Ferredoxin-6 is a small iron-sulfur protein that carries electrons. The site addressed here consists of an acidic helix with exposed nonpolar side chains and the loops beside it.

Target sequence: MAKITYIEHNGTEHVVDVPNGLTVMEGARDNNIPGIEADCGGACACSTCHVYVAEDWVEKLPAKEDMEEDMLDFAFEPNATQSRLTCQLRVTDALDGLVVKMPEKQI

Starting minibinder, 79 residues: SPLSAYQLWNLMFMETLPVIRRVKSGAARGMLPEVLREVRARVDGLLDYALRHGMSRAEFEEVRDRFMAFFRGNAEKLQ

Folding the sequences together gives this model.
């Protein structure tokens, strides 16, 4: 279980507990948090689940895989250090306290 | 329920990933018209799937045209 804060572009905060084994994207979907589109259409990765992770979390997260880097280069307003795809962040106890901010839009 | 614009966008992204990789590597430098023709052909190949899953042709074309504009803009920045 990890307590995750999702911040909408307008500043609205959502603090939810996400079970281990789900992704950060699924945590937003299951709690009806706007700003992340959690619909991969059968794909294993989504370009529409983009967030900016809080600066103090950048180095605590698993390294980006090549596919994630490729997709982020084509995301809306990517940030080289803070941008992640939430479908690639699987929840463990190590993510407890994670803060992510949604971009203005996904496409 | 019908295929959403976001689902289609993600399918188009996955369908064009090999082209994205060629653009990022520099292998397609100076070949933007050829790149865009290939991208268009790949994304147009999703039309029958989108129609079978409840999306209208008009909705498909709107998402495709946005995807093509987005792809062009990103490919130009990487040239």
């Amino acid at each position: 279980m990890a307590k995750i804060t999702y911040i909408e572009h307008n500043g609205t905060e959502h603090v939810v507990d996400v079970p281990n084994g789900l992704t950060v994207m699924e945590g937003a979907r299951d709690n009806n948090i706007p700003g992340i589109e959690a619909d991969c259409g059968g794909a294993c990765a989504c370009s529409t689940c983009h967030v900016y992770v809080a600066e103090d979390w950048v180095e605590k997260l698993p390294a980006k895989e090549d596919m994630e880097e490729d997709m982020l280069d084509f995301a809306f307003e990517p940030n080289a250090t803070q941008s992640r795809l939430t479908c690639q962040l699987r929840v463990t106890d190590a993510l407890d306290g994670l803060v992510v901010k949604m971009p203005e839009k996904q496409i | 329920s019908p295929l959403s614009a976001y689902q289609l966008w993600n399918l188009m992204f996955m369908e064009t990933l090999p082209v994205i990789r060629r653009v990022k590597s520099g292998a397609a430098r100076g070949m933007l018209p050829e790149v865009l023709r290939e991208v268009r052909a790949r994304v147009d190949g999703l039309l029958d799937y989108a129609l079978r899953h409840g999306m209208s042709r008009a909705e498909f074309e709107e998402v495709r045209d946005r995807f093509m504009a987005f792809f062009r803009g990103n490919a130009e920045k990487l040239q």

The target's helix presented M67, D70, M71, D73 and F74, while its loops supplied E37, D39, C46, S47, T48 and the terminal I107. The binder laid its first helix across both regions, and its third helix leaned on target F74. All structures and effects described here were computed, and none was measured in an experiment. Each step was made on the current lead, initially the starting design, and was carried forward only if it improved on that lead.

The first step, L11I, left predicted binding about the same. The leucine, on the binder's first helix, only grazed target G41, and isoleucine found no steady partner. Binder L78 also lost its contact with target F74, with no evident net cost.

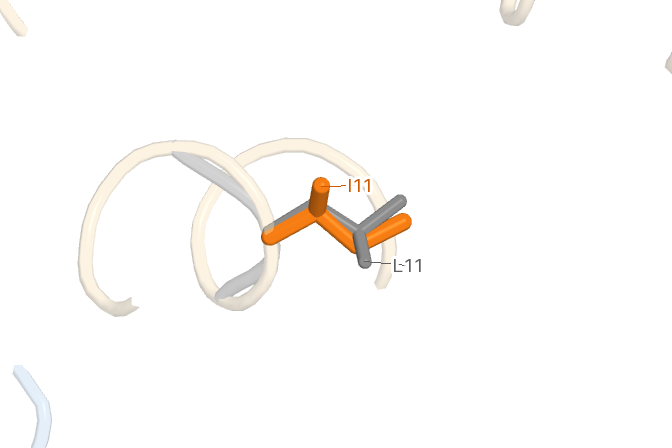
L11I, with the old binder laid onto the new pose, the old side chain gray and the new one orange; target residues, blue in close-ups, are too distant to appear here. The close-ups each come from a single predicted structure, whose polar contacts are dashed; only those that persist from model to model count as bonds in the text.

K24Y was predicted to weaken binding. The lysine had formed salt bridges with target D70 and D73, which a neutral tyrosine cannot do. The variant could not be placed reliably, so the loss of charge pairing is only a likely explanation.

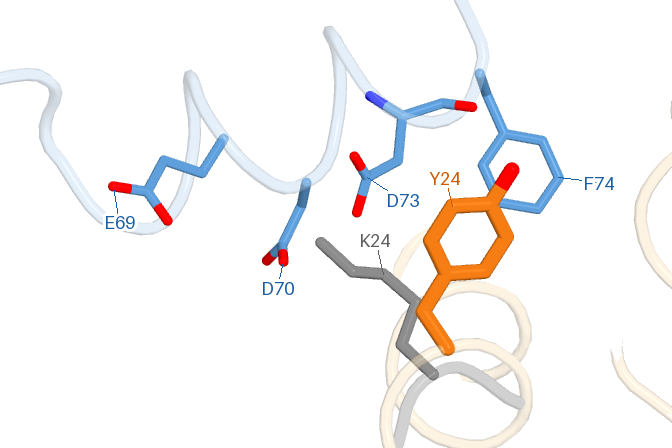
K24Y laid onto the earlier pose, beside target E69, D70, D73 and F74.

With Y6R, the modelled interaction got weaker. The tyrosine, early in the first helix, had rested against target E37, T48 and I107. Arginine might seem suited to the nearby glutamate, but its position was uncertain, and the result suggests that the ring's packing was worth more than an added charge.

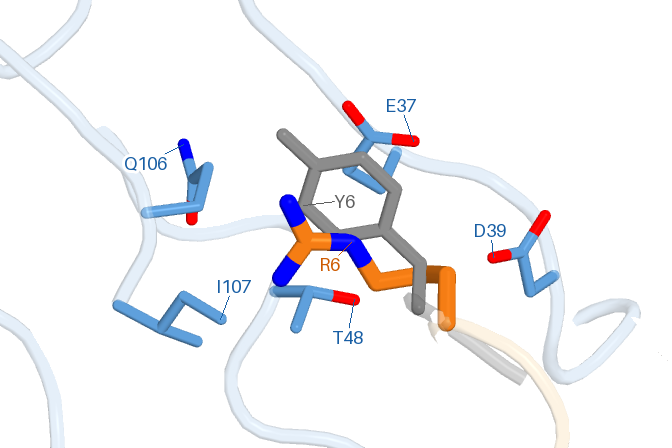
Y6R with target E37, D39, T48, Q106 and I107.

Combining F13Y and R21Y gave a poorer predicted binder. Binder F13 had nestled against target S47, M71 and F74, while R21 paired with target D70. Adding a hydroxyl to a largely nonpolar contact and removing a salt bridge could each have hurt, and no dependable pose was available to separate them.

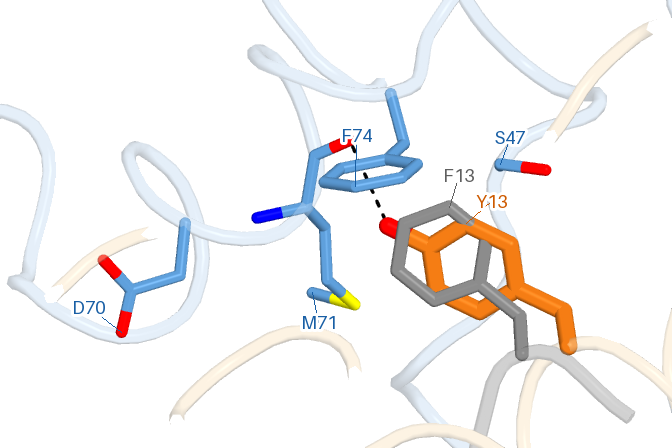
F13Y among target S47, D70, M71 and F74.

The step pairing I20F with K24N was expected to yield a weaker binder. Binder I20 had touched target F74, and K24 had bridged target D70 and D73. The new contacts were unresolved. Losing the lysine's charge would fit both this result and K24Y, so the ring at position 20 could not be judged on its own.

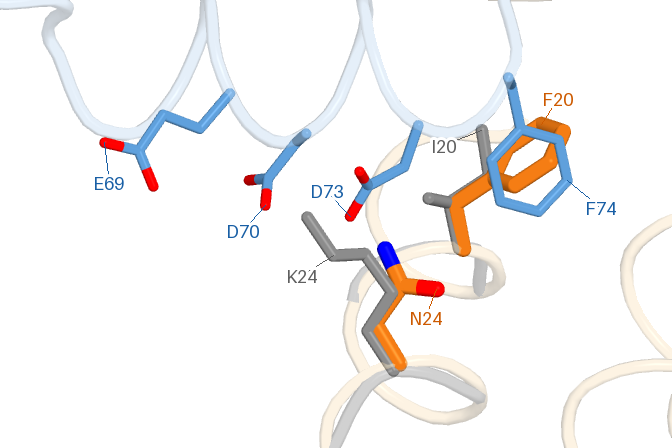
I20F and K24N laid onto the earlier pose, near target E69, D70, D73 and F74.

W9I with F13W made little difference to predicted binding. Isoleucine at position 9 still met target I107 but could not hydrogen-bond to target S47. The new tryptophan at 13 made a bond to that serine and retained the phenylalanine's packing partners, so one swap may have compensated for the other.

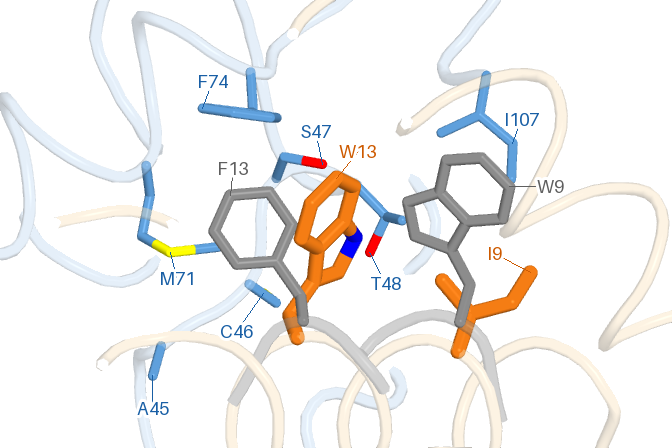
W9I and F13W with target S47, T48, M71, F74 and I107.

N10K weakened the modelled interaction. The asparagine had sat against target C46 and hydrogen-bonded to the backbone of S47 and the side chains of S47 and T48. Lysine had no well-defined placement, but a long chain ending in a charged donor is unlikely to reproduce the bonds of a compact amide that both donates and accepts.

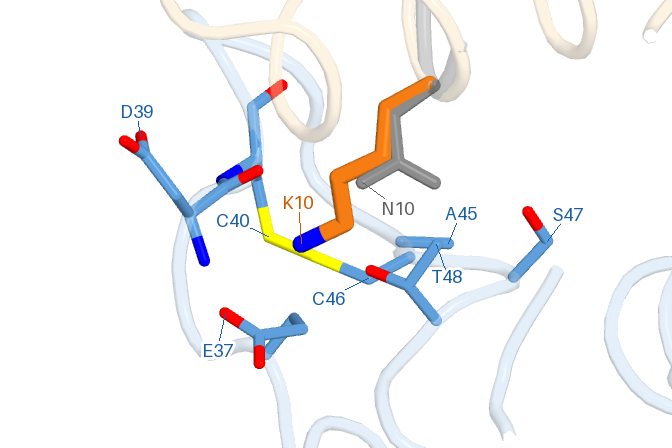
N10K laid onto the earlier pose, by target D39, C40, C46, S47 and T48.

After M14L and N74I together, predicted binding was essentially unchanged. Binder M14 had only brushed target A43, A45 and M71, and binder N74, on the third helix, had touched target F74. Both positions may be tolerant, although the variant's uncertain pose makes that reading tentative.

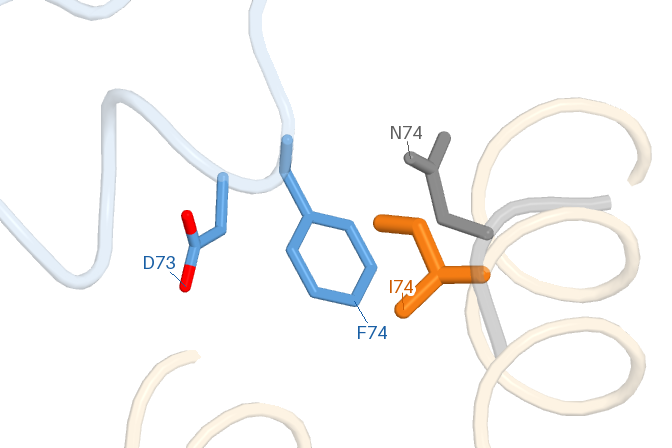
Binder swap N74I laid onto the earlier pose, next to target D73 and F74.

N10R plus L17M produced a poorer predicted binder. Binder L17 had made only glancing contact with target M67 and D70, whereas N10 held the hydrogen bonds to the target's loop. The new geometry was unreliable and the swaps came together, but a long cation at position 10 is the likelier cause, given N10K.

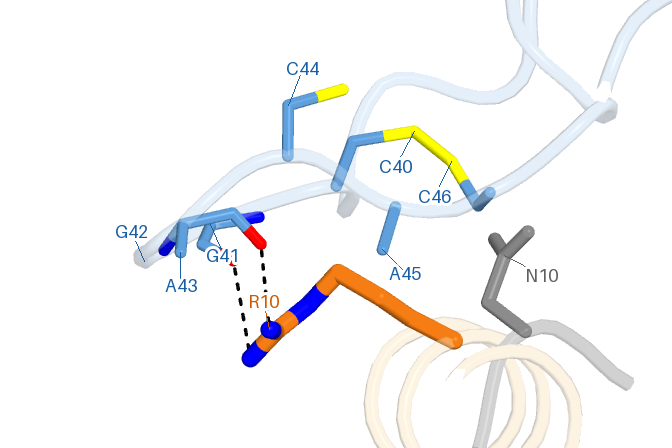
N10R beside the target loop from C40 to C46.

I20Y was predicted to strengthen binding greatly, and the variant became the current lead. Where isoleucine had met only target F74, tyrosine lay against both D73 and F74 and hydrogen-bonded to D73. A ring tipped with a hydroxyl appears well suited to this boundary between aromatic and acidic surface. Elsewhere, binder W9 gained a bond to the backbone of target F74, and F13 reached target M67 and D70. Binder K24 stopped packing against target D73, as did binder N74 and L78 against target F74.

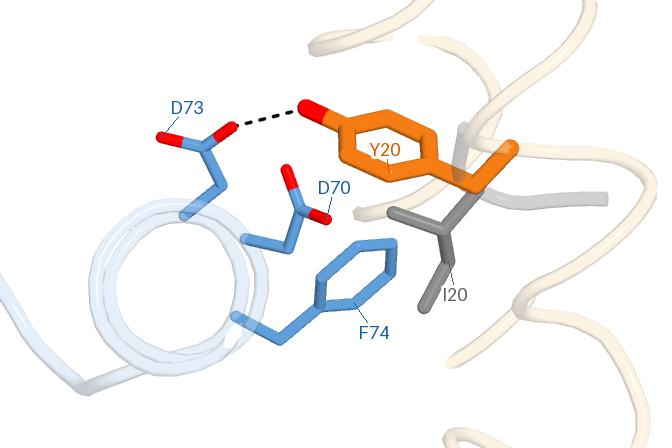
I20Y with target D70, D73 and F74.

The modelled interaction became much weaker with Y6H and N10L. Histidine lay against target C40 and G41, having left the tyrosine's partners E37, T48, Q106 and I107. Leucine, whose side chain cannot hydrogen-bond, lost the links to target S47 and T48 and merely skimmed C40 and A45. Binder Q7 also ceased packing against target D39. The hold on the loops seems to have loosened broadly, though neither swap can be singled out.

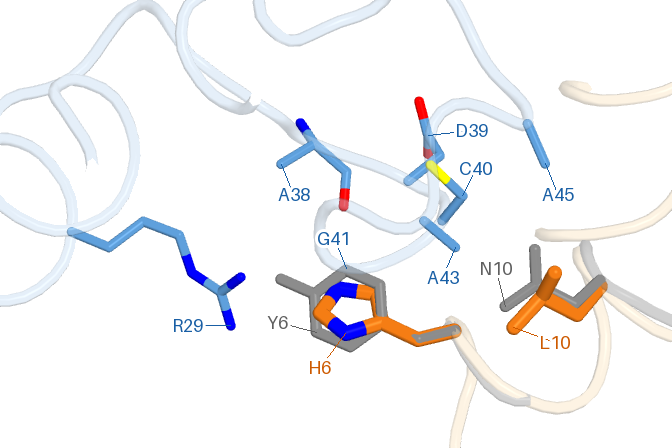
Y6H and N10L, with the old binder laid onto the new pose, near target D39, C40, G41 and A45.

F13I together with Y20R made a far poorer predicted binder. Isoleucine at 13 kept target M71 and F74 but no longer reached M67 or D70. Arginine at 20 still lay along target D73 and F74 and formed a salt bridge with D73. That new charge pair apparently could not make up for giving up two aromatic rings.

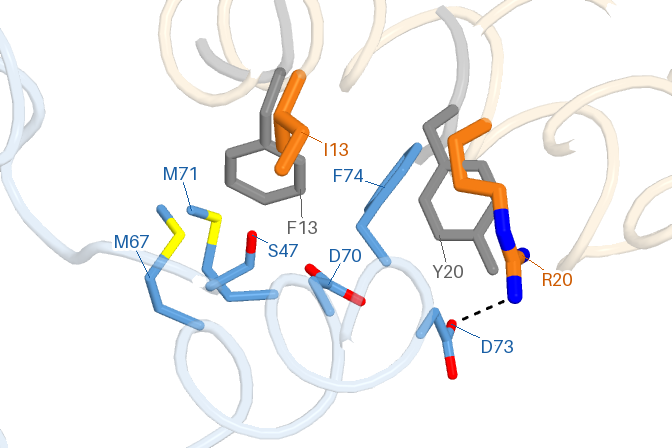
F13I and Y20R with target S47, M67, D70, M71, D73 and F74.

A5T and F70Y, made in one step, were expected to give a much weaker binder. Binder A5 had lightly touched target I107, and binder F70, on the third helix, had rested on target F74. Both swaps added bulk and a hydroxyl near nonpolar target side chains, but without a trustworthy pose the cause remained open.

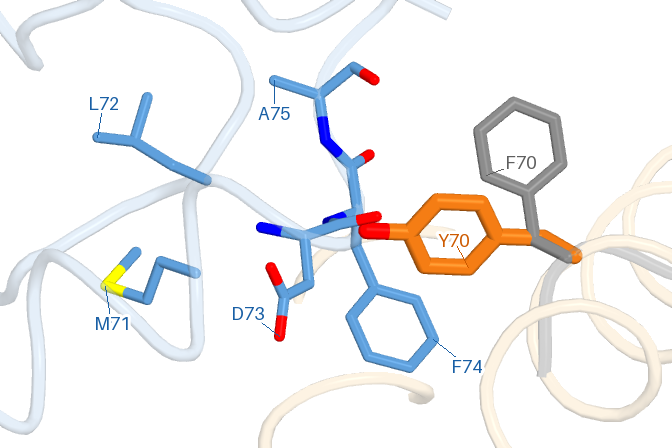
Binder swap F70Y laid onto the earlier pose, alongside target M71 through A75.

R66L with L78Y strengthened the modelled interaction, and both swaps entered the current lead. On the third helix, binder R66 gave up a hydrogen bond to the backbone of target I107, leaving leucine in faint contact with that residue. Position 78 had no steady partner before or after, while binder N74 gained packing against target D73. These contacts do not readily explain the improvement.

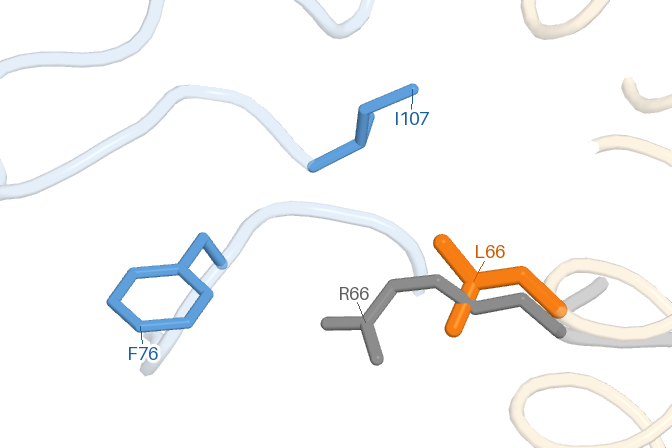
R66L near target F76 and I107.

Introducing L3N and L66I was predicted to weaken binding. Position 3, in a binder loop, went from no steady contact to grazing target E37, while isoleucine at 66 lost the light touch on target I107. Leucine's shape or its greater helix preference may have mattered, but such small contact changes leave the reason unclear.

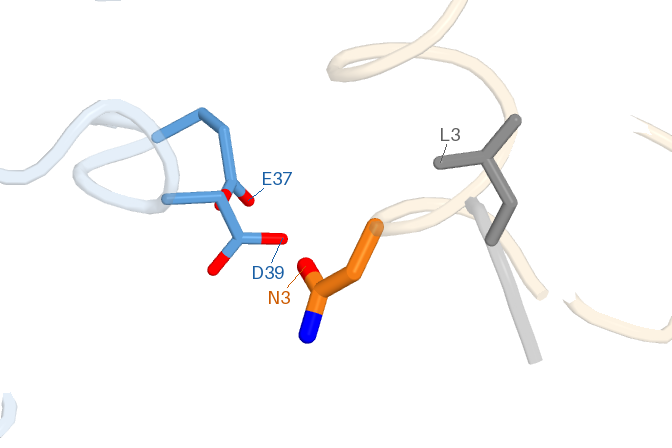
L3N, with the old binder laid onto the new pose, by target E37 and D39.

With N10S and F13H, the design was a far poorer predicted binder. Serine touched target C40 but made none of the asparagine's bonds to S47 and T48, suggesting that polarity alone was not enough. Histidine, like isoleucine before it, kept target M71 and F74 while losing M67 and D70. Binder W9 also lost its bond to the backbone of target F74, and new packing by binder Q7 and Y20 did not offset the losses.

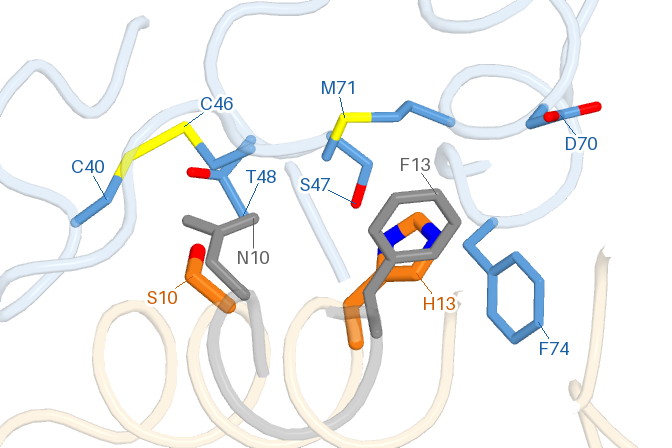
N10S and F13H among target C40, C46, S47, T48, D70, M71 and F74.

L11R and F70R together gave a better predicted binder, which became the current lead. Arginine at binder position 70 preserved the packing against target F74 and added hydrogen bonds to the backbones of target F74, A75 and I107. Its nonpolar stem can lie on a ring while its tip donates to backbone oxygens. Binder R11 made no steady contact, so position 70 offers the more visible explanation, although neither swap was tested alone and both added positive charge against an acidic target.

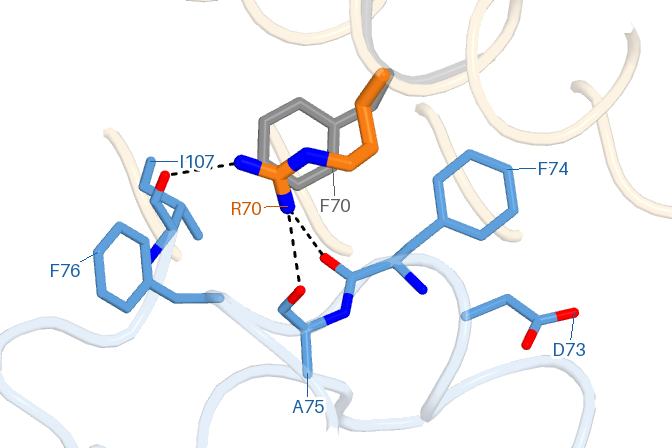
Binder swap F70R with target D73, F74, A75, F76 and I107.

W9Y with Y78K left the modelled interaction about as strong as before, and neither swap was kept. Tyrosine at 9 retained the packing against target F74 and I107 and the bond to the F74 backbone, but lost the bond to target S47. Position 78 only grazed target D73 in either form. Bonds from binder N10 to target S47 and from binder R70 to the backbone of target A75 also disappeared, so the contacts do not fully account for the even result.

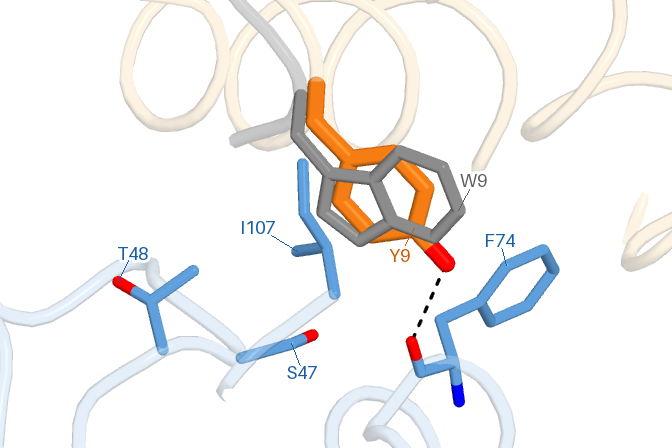
W9Y with target S47, T48, F74 and I107.

The best design overall carried L11R, I20Y, R66L, F70R and L78Y. It was predicted to bind far more strongly than the starting design, and its interface was modelled with confidence.

Final sequence: SPLSAYQLWNRMFMETLPVYRRVKSGAARGMLPEVLREVRARVDGLLDYALRHGMSRAEFEEVRDLFMARFRGNAEKYQ

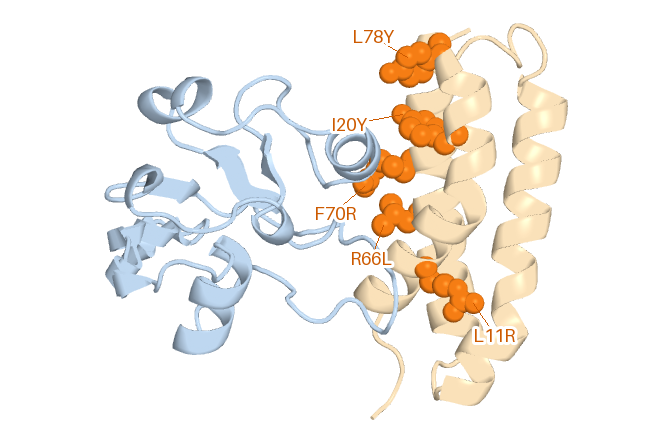
The whole final complex, with the target pale blue, the binder pale orange and the side chains that differ from the start as orange spheres.

The predictions favored a binder whose first helix spanned the target's loops and its acidic helix. At the loop end, that meant tyrosine at binder position 6 for packing and asparagine at 10 for hydrogen bonds to target S47 and T48. Every variant that replaced either fared worse. In the middle, they favored a large aromatic at 13 against target M71 and F74, with phenylalanine retained and tryptophan tolerated alongside W9I. Along the acidic helix, they favored tyrosine at 20, the only swap shown to help on its own, and positive side chains at 21 and 24 facing target D70 and D73.

On the binder's third helix, the preferred combination had leucine at 66 near target I107, arginine at 70 reaching the target's backbone, and phenylalanines at 67 and 71 against target F74. Binder positions 9, 11 and 78 appeared more forgiving. The predictions argued against removing the charges at 21 and 24, shrinking the side chain at 13, or placing tyrosine at 13 or 70, with the caution that most of this evidence came from paired swaps.